The target is a bacterial antibiotic biosynthesis monooxygenase.

Target sequence: MIKEIAQVEILPGQSADFLAAVNLAVAQVLATATGFVAFEVYKSVERENVFMFEIQWETLADHTIGFRESELFPKWRAIIGPYFASPPQVEHWGRAQPAAGAE

Starting nanobody binder, numbered sequentially along the chain: EVQLVESGGGLVQPGGSLRLSCAASGYTSGIAGIGWYRQAPGKGREFVAAIFSDGGTLYADSVKGRFTISRDNSKNTVYLQMNSLRAEDTAVYYCAAPLGEDDYPDYWGQGTQVTVSS

Predicted starting complex, target first:
């Protein structure tokens, strides 16, 4: 299980339209990707027009190869990418400790 | 160098139709989809529709059943057929396309005005 954390800054005044586009893109594109587990979007408390995507993948390769090199990624970007004011900052996080009861 | 040029906007009565065009010129490998967005005065840019390189399409709920997006690959042009137009469709319509994985901001056209008024 890998979490993709993407910090996204968008153009001013676009938050409602951006979030509507995100919901559509998740439902129609991201959620169809092999290895996709879950999606959540958060709004920054400190900075206007800054959001964070939390995306859970089964493996790192499911995101970095499976999704990013597939025909799904251009679709994802075509829907939500035009809202971005700058390149998203993306990092991947794994568990620092084993989950309780997992091997 | 990619350029997107919108055309086909104008003044139309409620219930009328318009066909918008988004002509892409300049060549890069990797343009995989073109989307239409609209911006009414004092509002943000609302996603309208997209067409992808595999021929798939996607529509916002507000336009489903009234608008049809299509593409002519021989002309590198995407069309938005807008039927049953309403006053709330009044906006500047933009097309946009991603240029590549690290090219930001994405390429936008200058926009074409659509006004629906009696």
């Amino acid at each position: 299980m890998i979490k993709e954390i993407a910090q996204v800054e968008i153009l001013p005044g676009q938050s409602a339209d951006f979030l509507a586009a995100v919901n559509l893109a998740v439902a129609q594109v991201l959620a169809t990707a092999t290895g996709f587990v879950a999606f959540e979007v958060y709004k920054s408390v400190e900075r206007e027009n800054v959001f964070m995507f939390e995306i859970q993948w089964e493996t790192l390769a499911d995101h970095t190869i499976g999704f990013r090199e597939s025909e799904l990624f251009p679709k994802w970007r075509a829907i939500i990418g035009p809202y971005f004011a700058s390149p998203p900052q993306v990092e991947h996080w794994g568990r620092a400790q084993p989950a309780a009861g997992a091997e | 160098e990619v350029q997107l040029v919108e055309s086909g906007g104008g003044l139309v009565q409620p219930g009328g139709s318009l066909r918008l065009s988004c002509a892409a010129s300049g060549y890069t490998s990797g343009i995989a989809g073109i989307g239409w967005y609209r911006q009414a005065p004092g509002k943000g840019r609302e996603f309208v529709a997209a067409i992808f390189s595999d021929g798939g399409t996607l529509y916002a709920d507000s336009v489903k059943g009234r608008f049809t997006i299509s593409r002519d690959n021989s002309k590198n042009t995407v069309y938005l057929q807008m039927n049953s137009l309403r006053a709330e469709d009044t906006a500047v319509y933009y097309c946009a396309a991603p240029l590549g994985e690290d090219d930001y901001p994405d390429y936008w056209g200058q926009g074409t005005q659509v006004t629906v008024s009696s």

All structures here are computed rather than measured, as is every verdict on whether a mutation strengthens binding, weakens it or leaves it alone.

What happens when the binder's CDR3 is mutated from proline 98 to isoleucine? The proline rests against target Arg77 and Ala78.

Prediction: Computed binding goes up, and this becomes the best design so far. Ile98 keeps the contact with Ala78 and trades Arg77 for target Pro74, while the binder's Tyr37 and Phe47 also settle against Ala78. A branched hydrocarbon probably suits this small nonpolar patch on the target's helical surface.

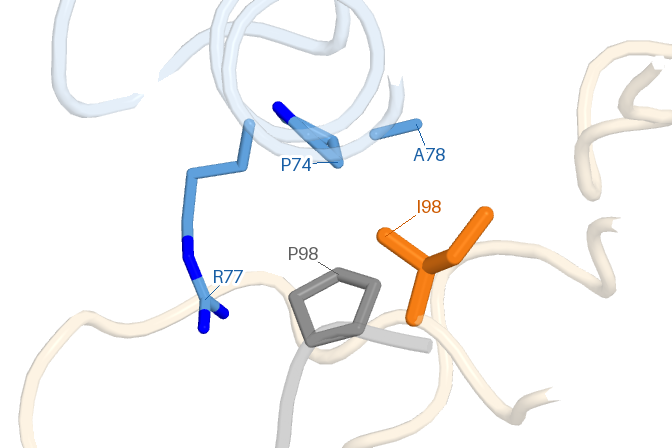
Proline 98 to isoleucine near target Pro74, Arg77 and Ala78, with the old side chain gray, the new one orange and target residues blue. Each close-up shows one of several predicted models, with close polar atoms joined by dashes; some don't hold up in repeat predictions, and the text doesn't count them.

With Ile98 in place, what do two more CDR3 mutations do, glycine 100 to methionine and aspartate 102 to tryptophan? Gly100 grazes target Phe73 and Pro74; Asp102 lies against Phe73 and forms a salt bridge with target Arg68.

Prediction: Predicted binding is essentially unchanged, so neither is kept. Met100 meets Pro74, and Trp102 spreads over target Phe73, Arg77, Phe84 and Pro88. The added packing may only offset the loss of two salt bridges, Asp102's and one from binder Asp106 to Arg77.

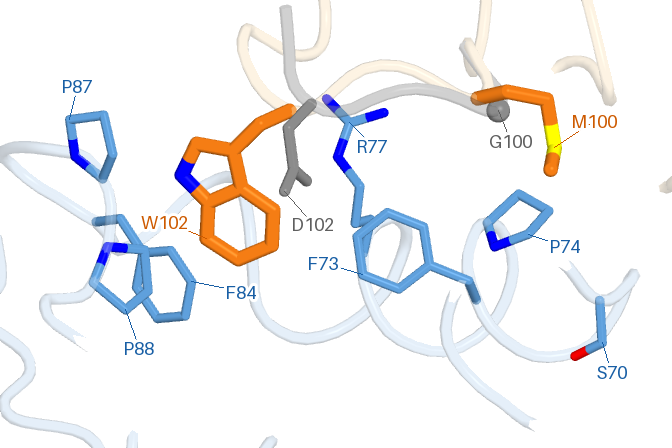
Glycine 100 to methionine and aspartate 102 to tryptophan, with target Phe73, Pro74, Arg77, Phe84 and Pro88.

How does the binder respond to phenylalanine 52 to tyrosine together with aspartate 106 to asparagine? Phe52, in CDR2, lies against target Lys75 and Ala78, and Asp106, in CDR3, pairs with target Arg77.

Prediction: Computed binding falls sharply, and the binder cannot be placed reliably on the target. The added hydroxyl, the lost charge or both could be responsible.

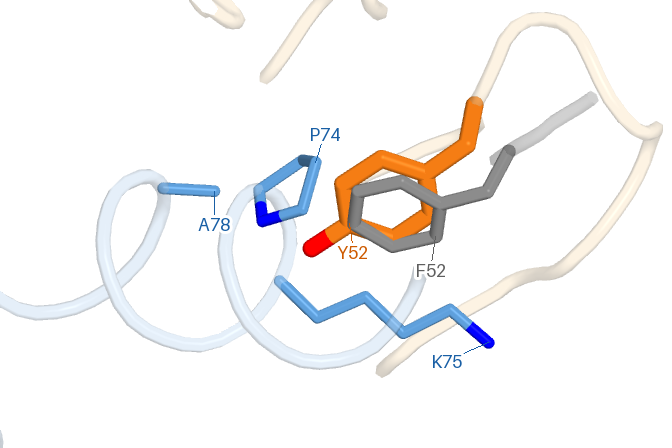
Phenylalanine 52 to tyrosine, with target Pro74, Lys75 and Ala78.

What if phenylalanine 52 to tyrosine is paired instead with tyrosine 59 to glycine? Tyr59, also in CDR2, only brushes target Leu24.

Prediction: The predicted effect is strongly negative, again without a trustworthy pose. Suspicion falls on the shared Tyr52, although a glycine might also loosen the binder's backbone.

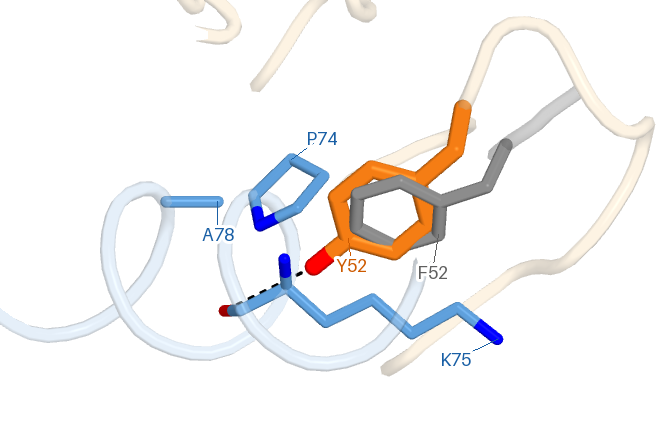
Phenylalanine 52 to tyrosine beside target Pro74, Lys75 and Ala78.

How do the same positions take phenylalanine 52 to glutamate and tyrosine 59 to phenylalanine? These replace the ring against target Lys75 and Ala78 with an acid and remove a hydroxyl from the residue near target Leu24.

Prediction: Predicted binding is greatly reduced, and no dependable complex emerges. Glutamate could in principle pair with Lys75, but giving up the nonpolar ring probably costs more. The mild change at 59 is the less likely cause.

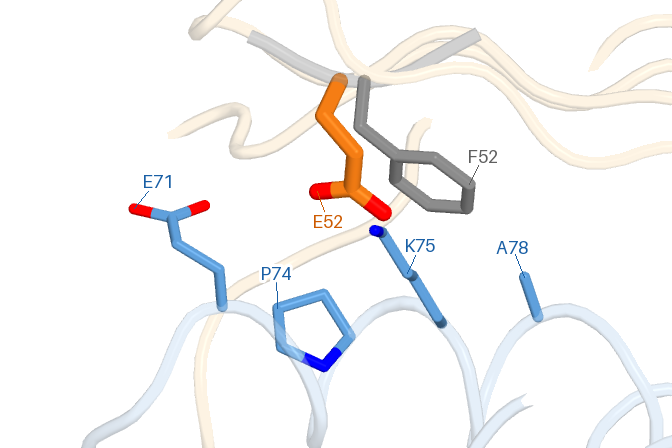
Phenylalanine 52 to glutamate, with target Glu71, Pro74, Lys75 and Ala78.

What does alanine 32 to tyrosine do in CDR1? The alanine's methyl group touches target Pro74.

Prediction: The mutation is predicted to diminish binding. Tyr32 still touches Pro74, but binder Tyr37 loses its packing on target Ala78 and binder Leu58 leaves target Lys75. Despite new contacts elsewhere, the larger ring may shift the binder out of a snug fit.

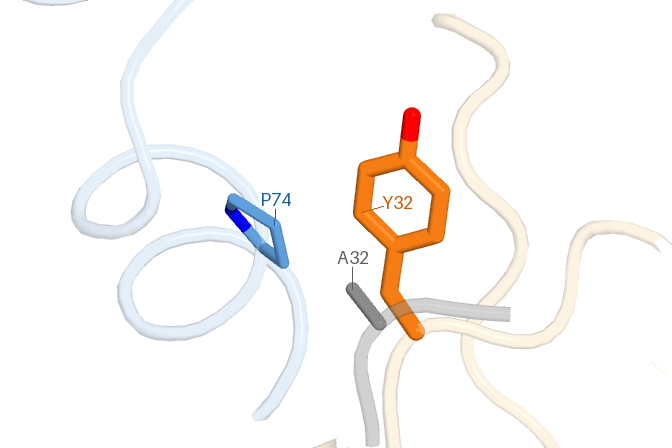
Alanine 32 to tyrosine next to target Pro74.

What comes of tyrosine 59 to alanine alone? This removes the ring that skims target Leu24.

Prediction: Computed binding holds about level, and the mutation is not kept. Ala59 is just as marginal to the interface. The ring appears dispensable, which points further toward position 52 in the earlier pairs.

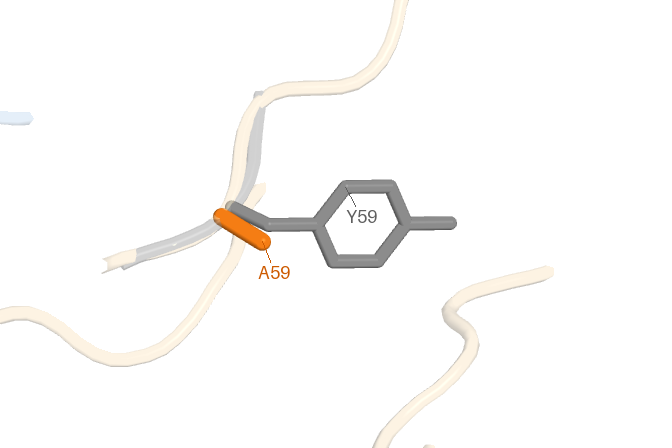
Tyrosine 59 to alanine, with no target residue close enough to be drawn.

What follows from isoleucine 98 to phenylalanine plus aspartate 106 to phenylalanine? Ile98 covers target Pro74 and Ala78, while Asp106 makes its salt bridge to target Arg77.

Prediction: The predicted effect is neutral, and the best design so far stands. Phe98 adds Arg77 to its contacts, and Phe106 lies along target Arg77, Gly81 and Pro82. However, binder Ala32 leaves Pro74 and binder Asp54 loses its salt bridge to target Lys75, so gains and losses may cancel.

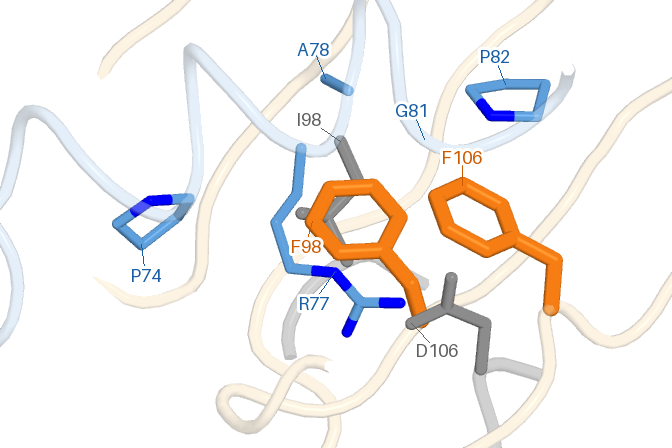
Isoleucine 98 to phenylalanine and aspartate 106 to phenylalanine, with target Pro74, Arg77, Ala78, Gly81 and Pro82.

What about aspartate 54 to lysine with leucine 99 to tryptophan? Asp54, in CDR2, pairs with target Lys75 but sits near the like-charged target Glu71. Leu99, in CDR3, has a backbone hydrogen bond with target Arg77.

Prediction: Computed binding goes down. Lys54 lies against Glu71 and Trp99 scarcely reaches target Pro74, while the salt bridge and hydrogen bond both disappear. Either loss could outweigh the relief of charge repulsion.

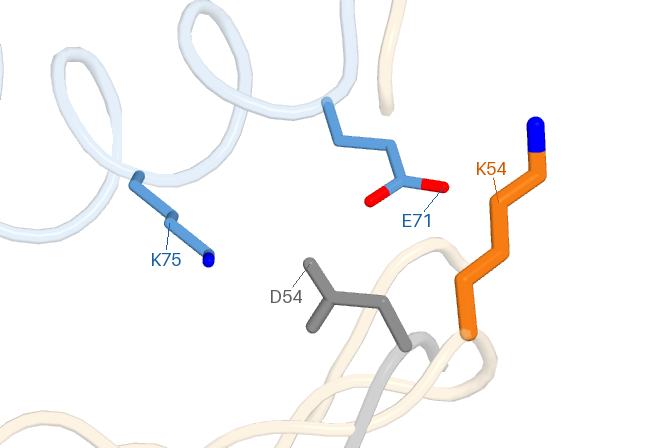
Aspartate 54 to lysine between target Glu71 and Lys75.

What is the effect of leucine 58 to phenylalanine in CDR2? The leucine sits against target Lys75 and Ile79.

Prediction: Predicted binding is improved, making this the best design so far. Phe58 retains both contacts and extends to target Gln28 and Val29. The ring seems to span two helical stretches of the target more fully than leucine can. Binder Arg45 and Phe47 also gain backbone hydrogen bonds, to target Gln14 and Tyr83 respectively.

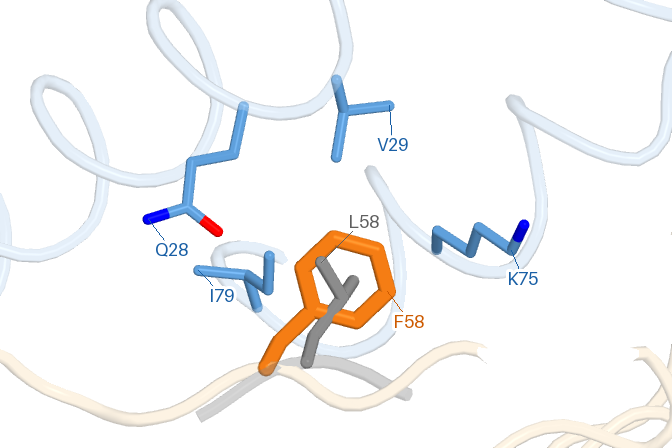
Leucine 58 to phenylalanine among target Gln28, Val29, Lys75 and Ile79.

With Ile98 and Phe58 carried forward, what do glycine 56 to serine and aspartate 106 to phenylalanine do? In this design, neither Gly56, in CDR2, nor Asp106 makes a consistent contact with the target.

Prediction: The pair is predicted to boost binding, and both join the best design so far. Ser56 forms a hydrogen bond with target Lys75, and Phe106 covers target Arg77, Ala78 and Pro82. A hydroxyl suits lysine's charged tip and a ring suits the largely nonpolar patch, but this design cannot divide the credit.

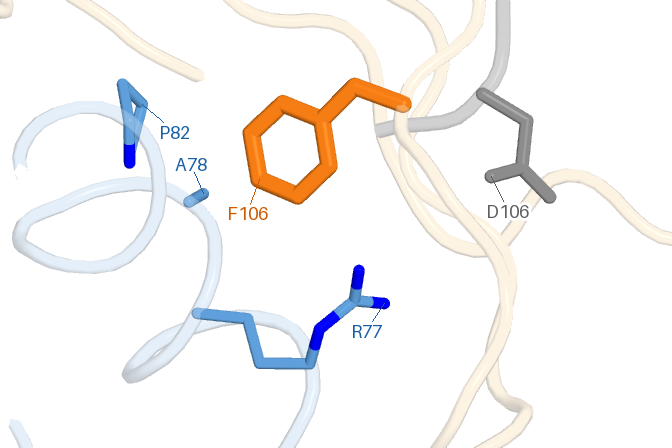
Aspartate 106 to phenylalanine, with target Arg77, Ala78 and Pro82.

What happens with alanine 50 to tyrosine and the reversal of phenylalanine 106 to aspartate? Ala50, in CDR2, lightly touches target Ala78, and Phe106 covers target Arg77, Ala78 and Pro82.

Prediction: Computed binding drops steeply. Tyr50 presses on Ala78 and Asp106 forms a salt bridge with Arg77, but binder Glu101 loses its backbone hydrogen bond to that arginine. Crowding at 50, lost packing at 106 or both may be to blame.

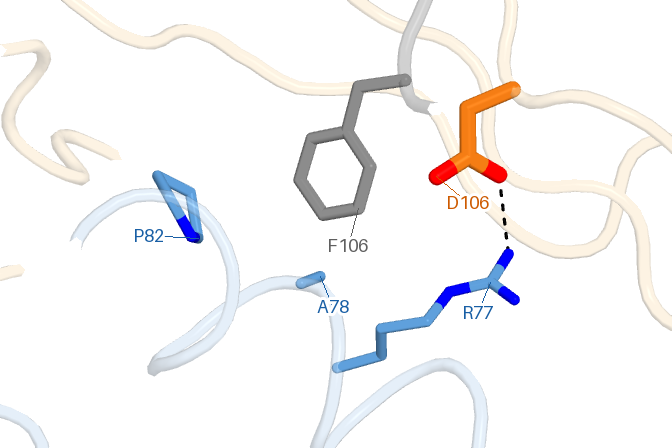
Phenylalanine 106 to aspartate, with target Arg77, Ala78 and Pro82.

How does phenylalanine 52 to tyrosine fare by itself? The ring now contacts target Pro74 as well as Lys75 and Ala78.

Prediction: Predicted binding is severely reduced, and the binder's placement becomes uncertain. Here the hydroxyl alone is enough. It may lack room or a hydrogen-bonding partner in this closely packed spot.

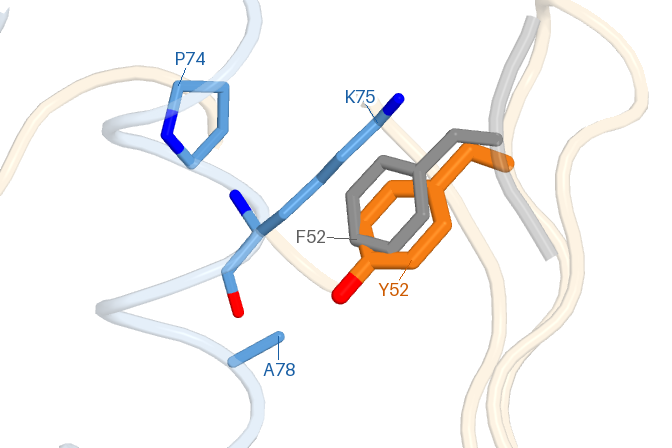
Phenylalanine 52 to tyrosine near target Pro74, Lys75 and Ala78.

And phenylalanine 52 to tryptophan with serine 56 to histidine? Both original residues engage target Lys75, Phe52 by packing that also covers Pro74 and Ala78, and Ser56 by a hydrogen bond.

Prediction: The predicted effect is heavily negative. Trp52 contacts target Pro74 and Arg77, His56 meets target Glu71, and neither holds Lys75. The bulkier pair probably displaces the binder, which also loses the contact between its Phe58 and target Val29.

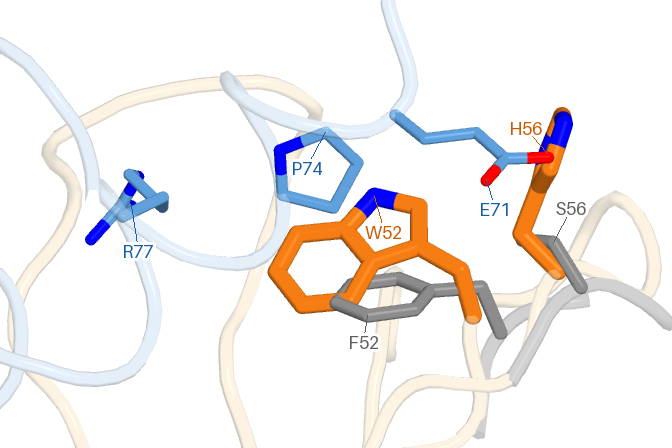
Phenylalanine 52 to tryptophan and serine 56 to histidine, with the old binder laid onto the new pose near target Glu71, Pro74 and Arg77.

What does isoleucine 98 to tyrosine do? The isoleucine bridges target Pro74 and Ala78.

Prediction: Computed binding goes far down. Tyr98 keeps only Ala78, and binder Ala32 also loses Pro74, although binder Asp102 gains a salt bridge to target Arg77. Since phenylalanine was tolerated here in a different combination, the hydroxyl's polarity or extra length may be the problem.

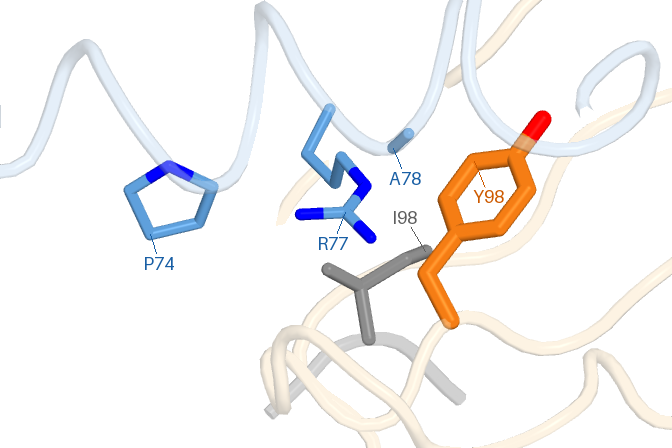
Isoleucine 98 to tyrosine, with target Pro74, Arg77 and Ala78.

What if position 58 reverts, phenylalanine 58 to leucine? The ring touches target Gln28, Val29, Lys75 and Ile79.

Prediction: The reversal is predicted to diminish binding. Leu58 reaches only Lys75 and Ile79, and the backbone hydrogen bonds from binder Arg45 and Phe47 vanish. This mirrors the earlier gain and supports the idea that the ring's reach matters.

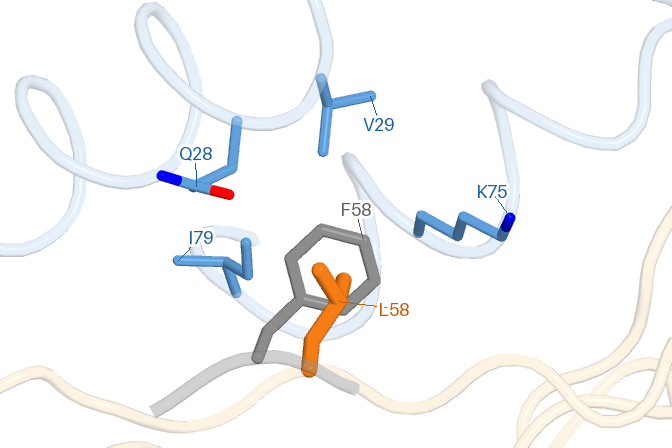
Phenylalanine 58 to leucine among target Gln28, Val29, Lys75 and Ile79.

How does aspartate 54 to asparagine play out? It keeps the shape but removes the charge that attracts target Lys75 and repels target Glu71.

Prediction: Predicted binding is much reduced. Asn54 forms a hydrogen bond with Glu71, but the salt bridge is gone and contacts shift across the interface. As with lysine here, pairing with Lys75 appears to be worth more than accommodating Glu71.

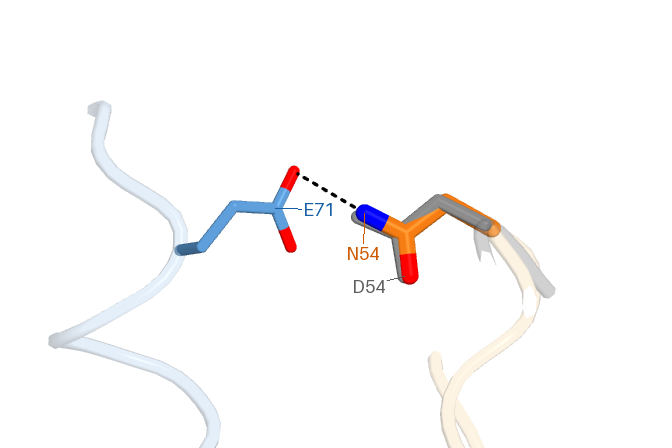
Aspartate 54 to asparagine near target Glu71, with the old binder laid onto the new pose.

What results from phenylalanine 106 to glutamine? The ring lies over target Arg77, Ala78 and Pro82.

Prediction: The predicted effect is negative. Gln106 finds no lasting contact, and binder Glu101 and Tyr104 lose their backbone hydrogen bonds to Arg77. This single mutation suggests that the ring contributes in its own right, perhaps also by steadying CDR3.

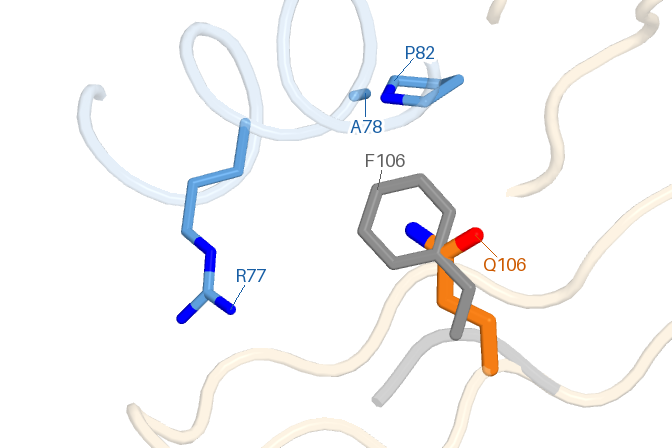
Phenylalanine 106 to glutamine, with target Arg77, Ala78 and Pro82.

The best design overall carries glycine 56 to serine, leucine 58 to phenylalanine, proline 98 to isoleucine and aspartate 106 to phenylalanine. Its modelled interface is confident, and its predicted binding is far better than the starting nanobody's.

Final sequence: EVQLVESGGGLVQPGGSLRLSCAASGYTSGIAGIGWYRQAPGKGREFVAAIFSDGSTFYADSVKGRFTISRDNSKNTVYLQMNSLRAEDTAVYYCAAILGEDDYPFYWGQGTQVTVSS

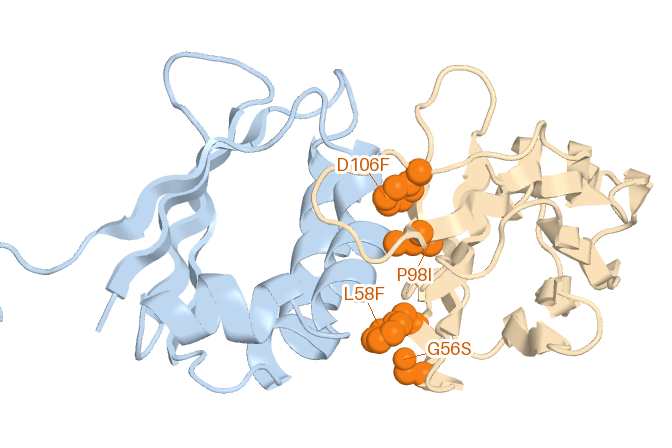
The whole final complex, with the target pale blue, the binder pale orange and the side chains that differ from the start as orange spheres.

For this target, the predictions favor well-fitted nonpolar side chains over the helical surface from Pro74 to Pro82. On the binder, that means phenylalanine at 52 and isoleucine at 98 against target Pro74 and Ala78, phenylalanine at 58 reaching target Gln28 and Val29, and phenylalanine at 106 over target Arg77, Ala78 and Pro82. Binder Tyr37, Phe47 and Trp108 add framework packing, and the CDR3 backbone forms hydrogen bonds with target Arg77, though these were not tested in isolation.

The predictions also favor aspartate at binder position 54 to pair with target Lys75. Ser56 bonds to the same lysine, but its separate contribution is unknown. They argue against tyrosine at 32, 52 or 98, removing the charge at 54, and leucine at 58 or glutamine at 106. Bulky residues at 50 and tryptophan or glutamate at 52 also look risky, though each came with another mutation. Extra bulk at 100 and 102 brings no predicted gain, so a larger side chain seems useful only where it adds packing without disturbing existing contacts.